The starting design is a nanobody modelled against a DUF3194 domain-containing protein from Methanobrevibacter, with its CDR2 lying along a target strand and against a neighbouring helix.

Target: MEAKLKKLTQEDIDDISDFFAGVIDKKIASSVKSQKEILAMDIDIEVAYNDENEELMVDVDVDITTDELSNLSDEKVNQLIEDSYVELDEYINDNYRK

Starting binder: EVQLQASGGGLVQAGGSLRLSCAASGSNFRVLAMAWYRQSPGKERELVAKSILSFVKYADSVKGRFTISNDAAKNTVDLQMNSLKPEDTAVYYCNALVSSEPLDFANAESVWGQGTQVTVSS

Numbering runs sequentially along each chain, not by an antibody scheme. Binder V56 pairs its backbone with target L56 and V58, while binder F55 sits between that strand and the helix carrying target Y85, L88, D89 and I92. Binder I52, L53 and S54 also meet the helix, as do L103 and F105 from CDR3. Every structure and binding outcome here is computed rather than measured. Each trial mutates the running best, initially this starting binder.

Weaker or stronger: the binder with Y58->W + L103->M?

Prediction: Far weaker. Binder Y58 hydrogen-bonds to target E55 and rests against M57, while binder L103 touches target V86. With both replaced, the binder cannot be placed reliably, and neither mutation can be singled out. The starting design stays.

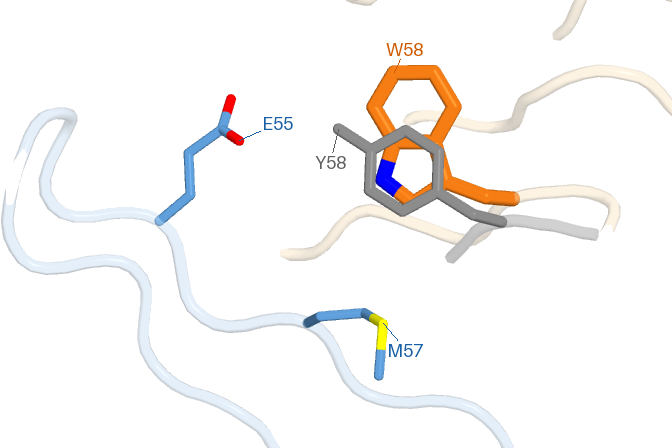
Y58->W beside target E55 and M57, with the old side chain gray, the new one orange and target residues blue. Only one of the repeated predictions is pictured each time, with dashes for its possible hydrogen bonds; the description keeps to bonds found in a majority of the models.

Does K57->Q make the binder stick better to the target?

Prediction: Yes, it improves binding. This CDR2 position gives up a salt bridge to target D59 but still touches it, and gains a hydrogen bond to target Y85. Binder Y58 adds a backbone hydrogen bond to target D59. The new bonds apparently outweigh the lost charge pair, and this variant becomes the running best.

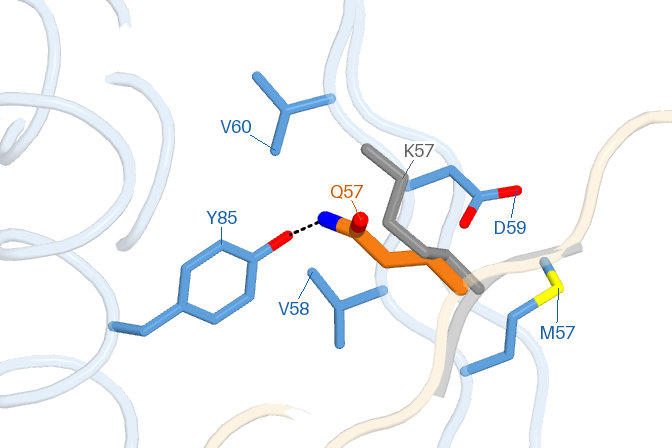
K57->Q with target M57, V58, D59, V60 and Y85.

Does the S54->F variant enhance binding to the target?

Prediction: No, it greatly reduces binding. The CDR2 serine hydrogen-bonds to target D89 and R97, which a phenyl ring cannot do. The binder adopts a different pose, with its F54 against target D25, A29, Q35, I38 and M41, suggesting that the ring fits poorly in the existing arrangement. The mutation is dropped.

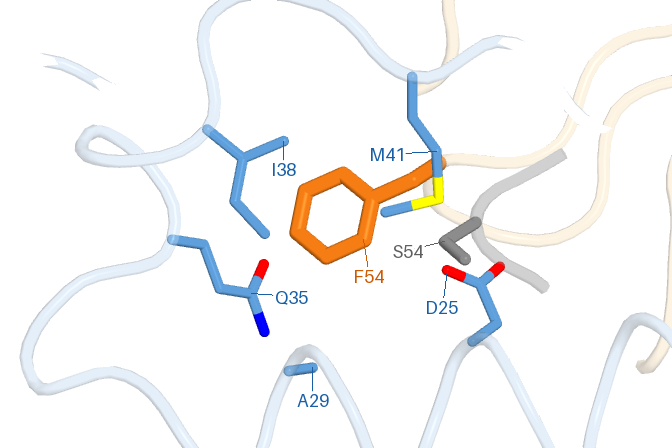
S54->F near target D25, A29, Q35, I38 and M41, with the old binder laid onto the new pose.

Is binding weaker or stronger with F55->R + F105->W?

Prediction: Far weaker. Binder F55 fills a largely hydrophobic pocket, and binder F105 lies on target E82, D83 and V86. The variant has no dependable pose and is discarded. Burying a charge in the pocket is a plausible cause, though the tryptophan may contribute.

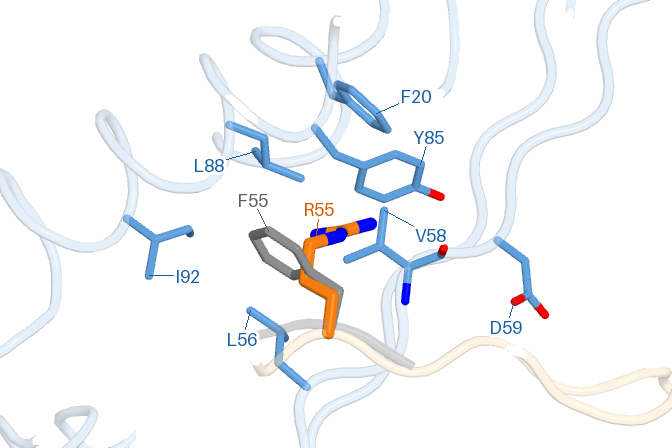
F55->R among target L56, V58, Y85, L88 and I92, with the variant laid onto the earlier pose.

Does I52->R help the binder hold the target?

Prediction: No, it makes binding much worse. In CDR2, isoleucine touches target E82 and Y85, whereas arginine forms salt bridges with target E82 and D89. However, the pose shifts and binder L53 loses its packing against target Y85, V86 and D89, which may cost more than the bridges return. The running best is unchanged.

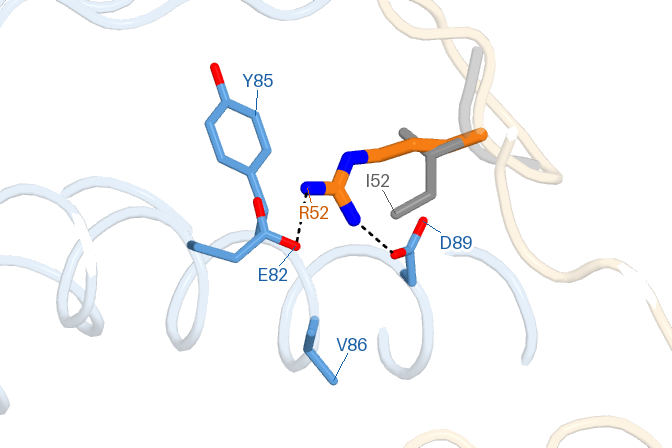
I52->R near target E82, Y85, V86 and D89, with the old binder laid onto the new pose.

Does the F105->L variant enhance binding?

Prediction: No, it reduces binding. The CDR3 ring spans target E82, D83 and V86. Leucine retains only V86, adding a backbone hydrogen bond to target Q79. The smaller side chain probably covers the helix less well, and phenylalanine stays.

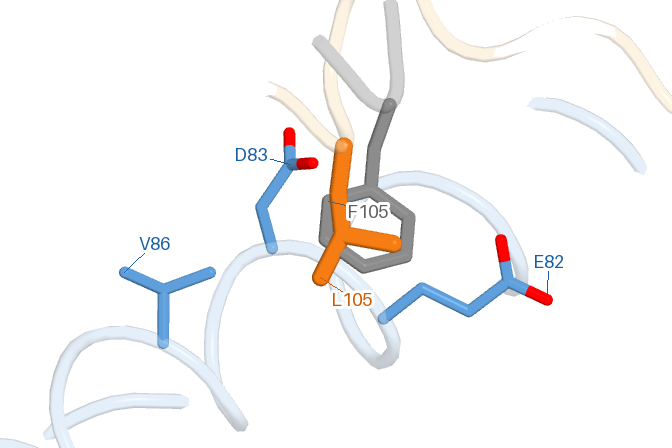
F105->L with target E82, D83 and V86.

Weaker or stronger: the binder with F55->Y?

Prediction: Neither. Tyrosine preserves the ring's pocket contacts and hydrogen-bonds to target D89, but binder S54 loses its own bond to that residue. The exchange appears roughly even and is not kept.

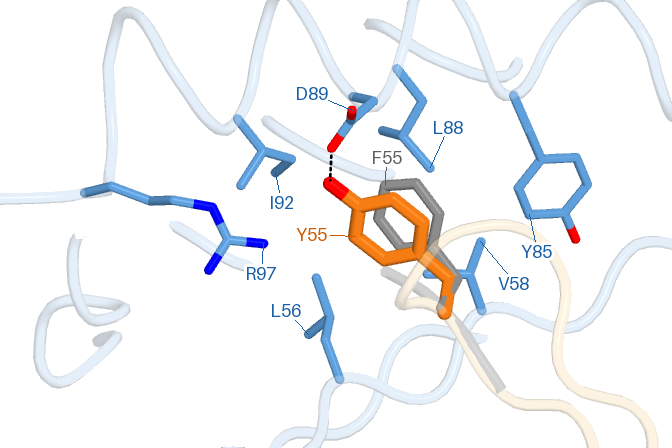
F55->Y among target L56, V58, Y85, L88, D89 and I92.

Does L53->F + F55->I make the binder stick better?

Prediction: No, it makes binding much worse. Binder L53 rests on target Y85, V86 and D89, close to the pocket holding binder F55. Enlarging the first while removing the second's ring leaves no convincing pose. Either mutation could be responsible, and both are dropped.

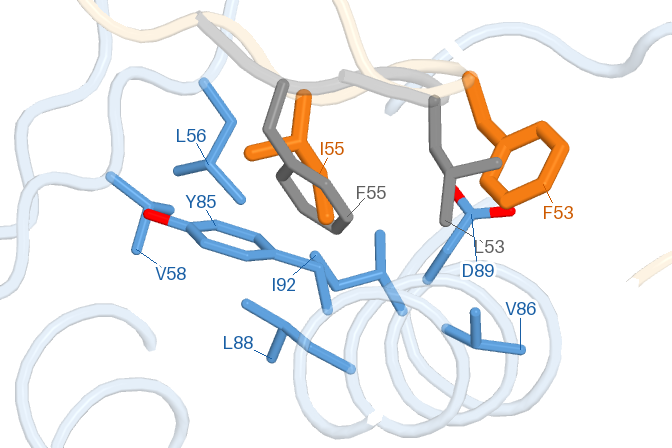
L53->F + F55->I with target L56, V58, Y85, V86, L88, D89 and I92.

Is binding enhanced in the F55->W variant?

Prediction: No, it is greatly reduced. Phenylalanine fits between the target's strand and helix, but with tryptophan the binder finds no reliable placement. Since tyrosine is tolerated, the double ring is probably too bulky or awkwardly shaped for this pocket. Binder F55 stays.

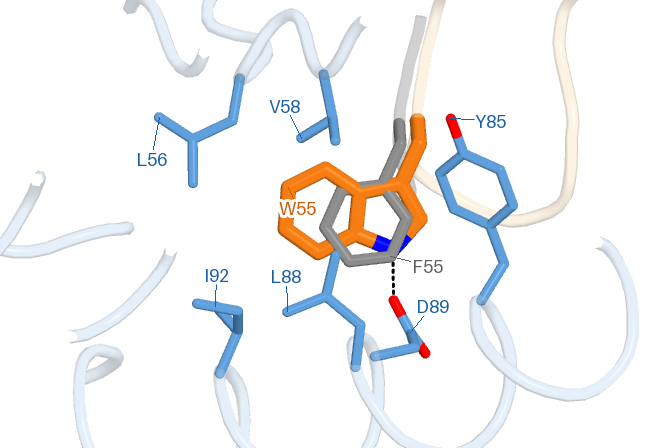
F55->W among target L56, V58, Y85, L88, D89 and I92.

Is the binder weaker or stronger with L103->R?

Prediction: Neither. In the running best, this CDR3 leucine has no consistent contact with the target. Arginine reaches target D89 to form a salt bridge, perhaps gaining only enough to pay for taking both charges out of water. It is not carried forward.

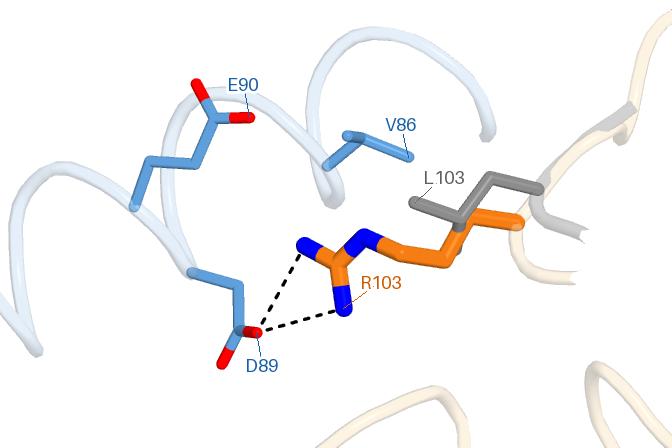
L103->R near target V86, D89 and E90.

Does I52->R + S54->F give the binder a better grip?

Prediction: Yes, it improves binding. Binder R52 again bridges target E82 and D89, the pose shifts, and binder L53 leaves the helix. In place of serine's hydrogen bonds, binder F54 now nestles among target A3, K4, L5, I92, N93 and R97. Each mutation alone fares far worse, so they depend on each other: arginine plausibly sets a pose in which the ring can reach this patch and repay the lost packing. Both enter the running best.

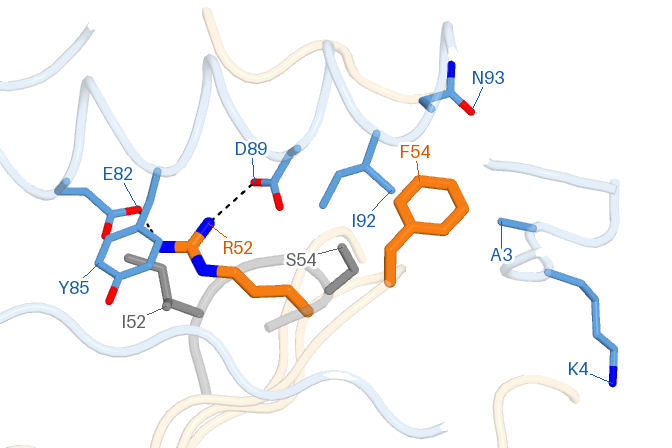
I52->R + S54->F with target A3, K4, E82, Y85, D89, I92 and N93.

Does the V56->P variant enhance binding?

Prediction: No, it sharply reduces binding. Binder V56 makes backbone hydrogen bonds with target L56 and V58 and touches E55 and M57. Proline lacks a backbone amide hydrogen and suits strands poorly, so it probably breaks this pairing. No trustworthy pose emerges, and valine stays.

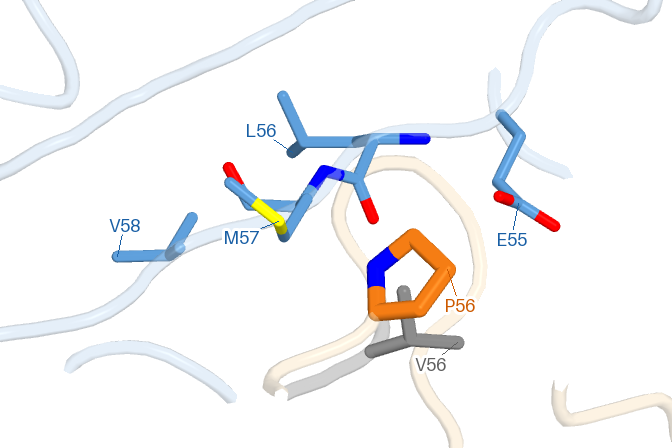
V56->P beside target E55, L56, M57 and V58, with the variant laid onto the earlier pose.

Weaker or stronger: the binder with L53->I?

Prediction: Stronger. Either side chain only grazes target A3, so local contacts do not explain the gain. Elsewhere, binder L103 now meets target A3 and binder F105 meets target N93, suggesting that this CDR2 change helps CDR3 settle. The mutation joins the running best.

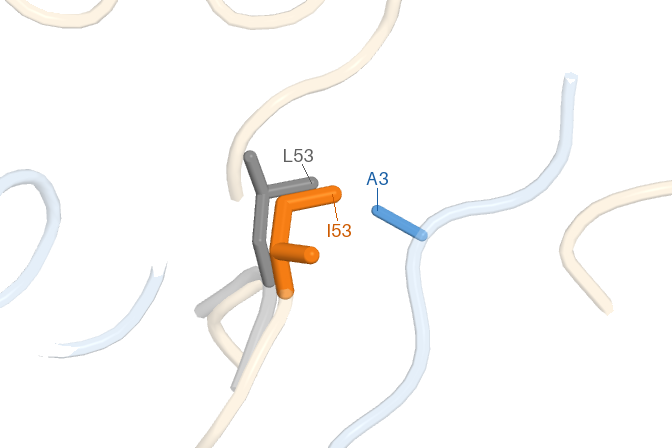
L53->I beside target A3.

Does F105->H make the binder stick better?

Prediction: No, it makes binding much worse. Binder F105 now covers target D89, E90 and N93, whereas histidine sits on target V86. Binder R52 also loses its salt bridge to target D89. The smaller, more polar ring seems unable to maintain the arrangement and is dropped.

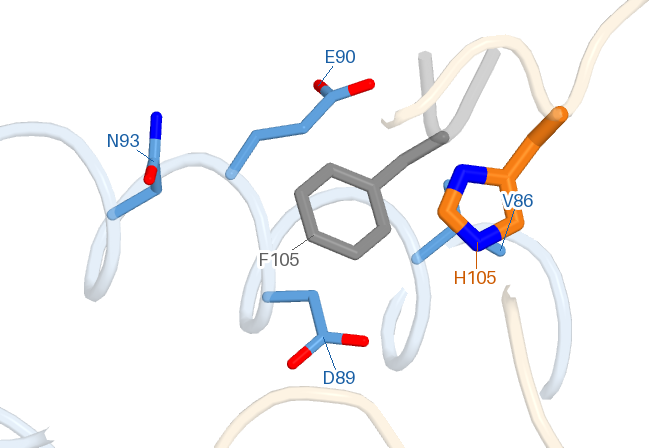
F105->H with target V86, D89, E90 and N93.

Does the F54->S variant enhance binding?

Prediction: No, it greatly reduces binding. The restored serine hydrogen-bonds to target D89 and N93 and still touches I92, but gives up target A3, K4, L5 and R97. The bridge from binder R52 to target D89 also disappears. Polar bonds apparently cannot replace the ring's broad packing in this setting, so binder F54 stays.

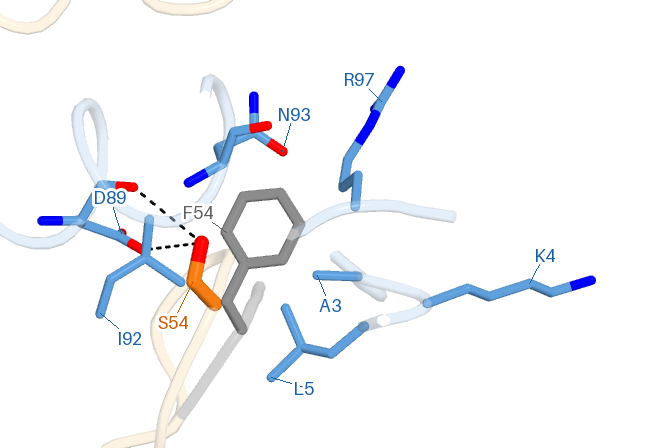
F54->S among target A3, K4, L5, D89, I92, N93 and R97.

Is binding weaker or stronger with F105->S?

Prediction: Far weaker. Like histidine, serine meets target V86 instead of D89, E90 and N93. Binder R52 loses its bridge to target D89, and binder Y58 and K63 lose bonds to target D59. The phenyl ring seems to steady even distant contacts, and it is retained.

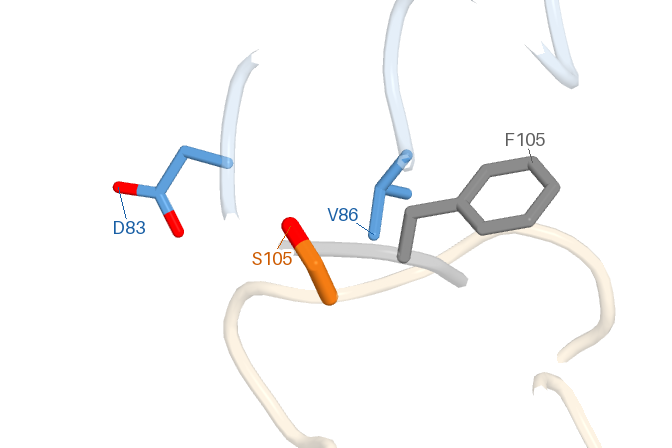
F105->S near target D83 and V86, with the old binder laid onto the new pose.

Does Q57->L + L103->F help the binder hold the target?

Prediction: No, it makes binding much worse. Binder position 57 still touches target Y85, and position 103 extends from target A3 to N93 and R97. However, binder R52 loses its bridge to target E82, and binder F54 and F55 lose touch with target K4 and D89, respectively. This trial alone cannot separate the mutations, and neither is kept.

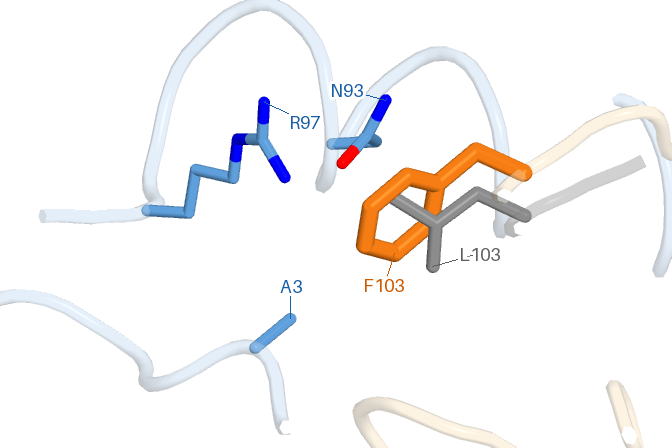
L103->F with target A3, N93 and R97.

Does L103->F by itself enhance binding?

Prediction: No, binding is essentially unaltered. The ring adds target M1, N93 and R97 to leucine's contact with A3, without evident benefit, so leucine stays. This points to Q57->L, alone or in combination, as the source of the previous loss, perhaps because that site prefers a polar side chain.

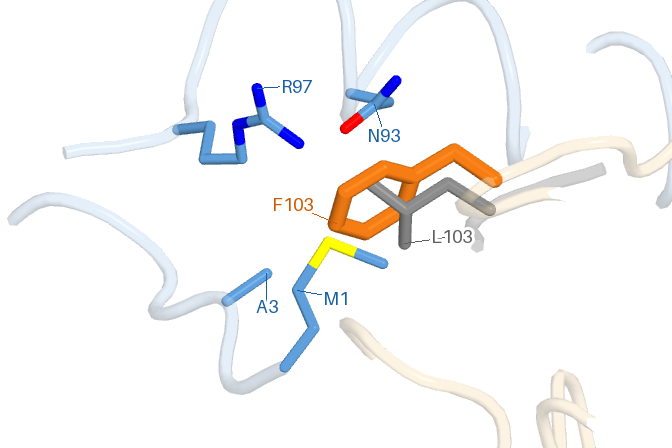
L103->F with target M1, A3, N93 and R97.

Weaker or stronger: the binder with F55->D + F105->L?

Prediction: Far weaker. The binder loses both its pocket ring and its ring on target D89, E90 and N93, and cannot be placed with confidence. Aspartate probably suits a hydrophobic pocket beside target D89 poorly, but leucine also fared worse earlier, so the cause may be shared. Both are dropped.

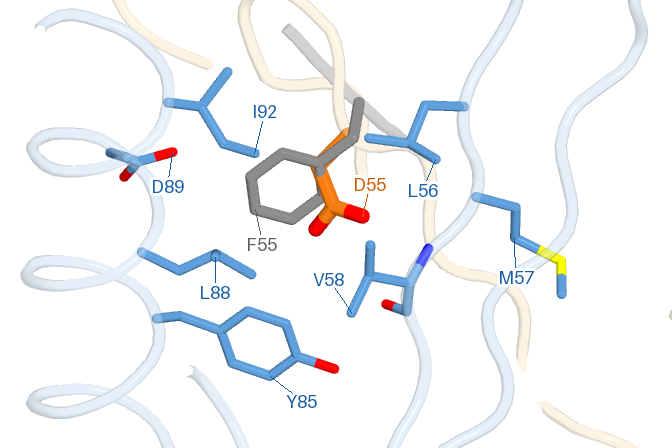
F55->D among target L56, V58, Y85, L88, D89 and I92, with the variant laid onto the earlier pose.

The best design overall carries I52->R + L53->I + S54->F + K57->Q, all in CDR2. It is predicted to bind far better than the start, with a confidently modelled interface.

Final binder: EVQLQASGGGLVQAGGSLRLSCAASGSNFRVLAMAWYRQSPGKERELVAKSRIFFVQYADSVKGRFTISNDAAKNTVDLQMNSLKPEDTAVYYCNALVSSEPLDFANAESVWGQGTQVTVSS

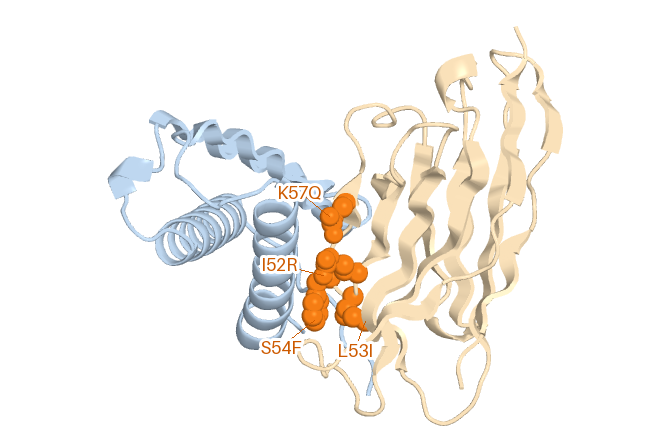
The whole final complex, with the target pale blue, the binder pale orange and side chains that differ from the start as orange spheres.

Against this target, the predictions favor a binder that pairs with the strand and covers the acidic helix beside it. Binder position 56 needs a backbone able to bond with target L56 and V58, and position 55 needs a single aromatic ring, phenylalanine or tyrosine, for the pocket. Binder R52 and F54 are favored together, the arginine bridging target E82 and D89 and the ring lying between the target's N-terminal loop and the helix end. Isoleucine at binder position 53, glutamine at 57 and phenylalanine at 105 support this arrangement, while position 103 tolerates change without rewarding extra contacts.

The predictions argue against proline at binder position 56, tryptophan at 55, smaller or more polar residues at 105, and either R52 or F54 without its partner. Charged residues or isoleucine at 55 and leucine at 57 also look unfavorable, though that evidence comes only from paired mutations.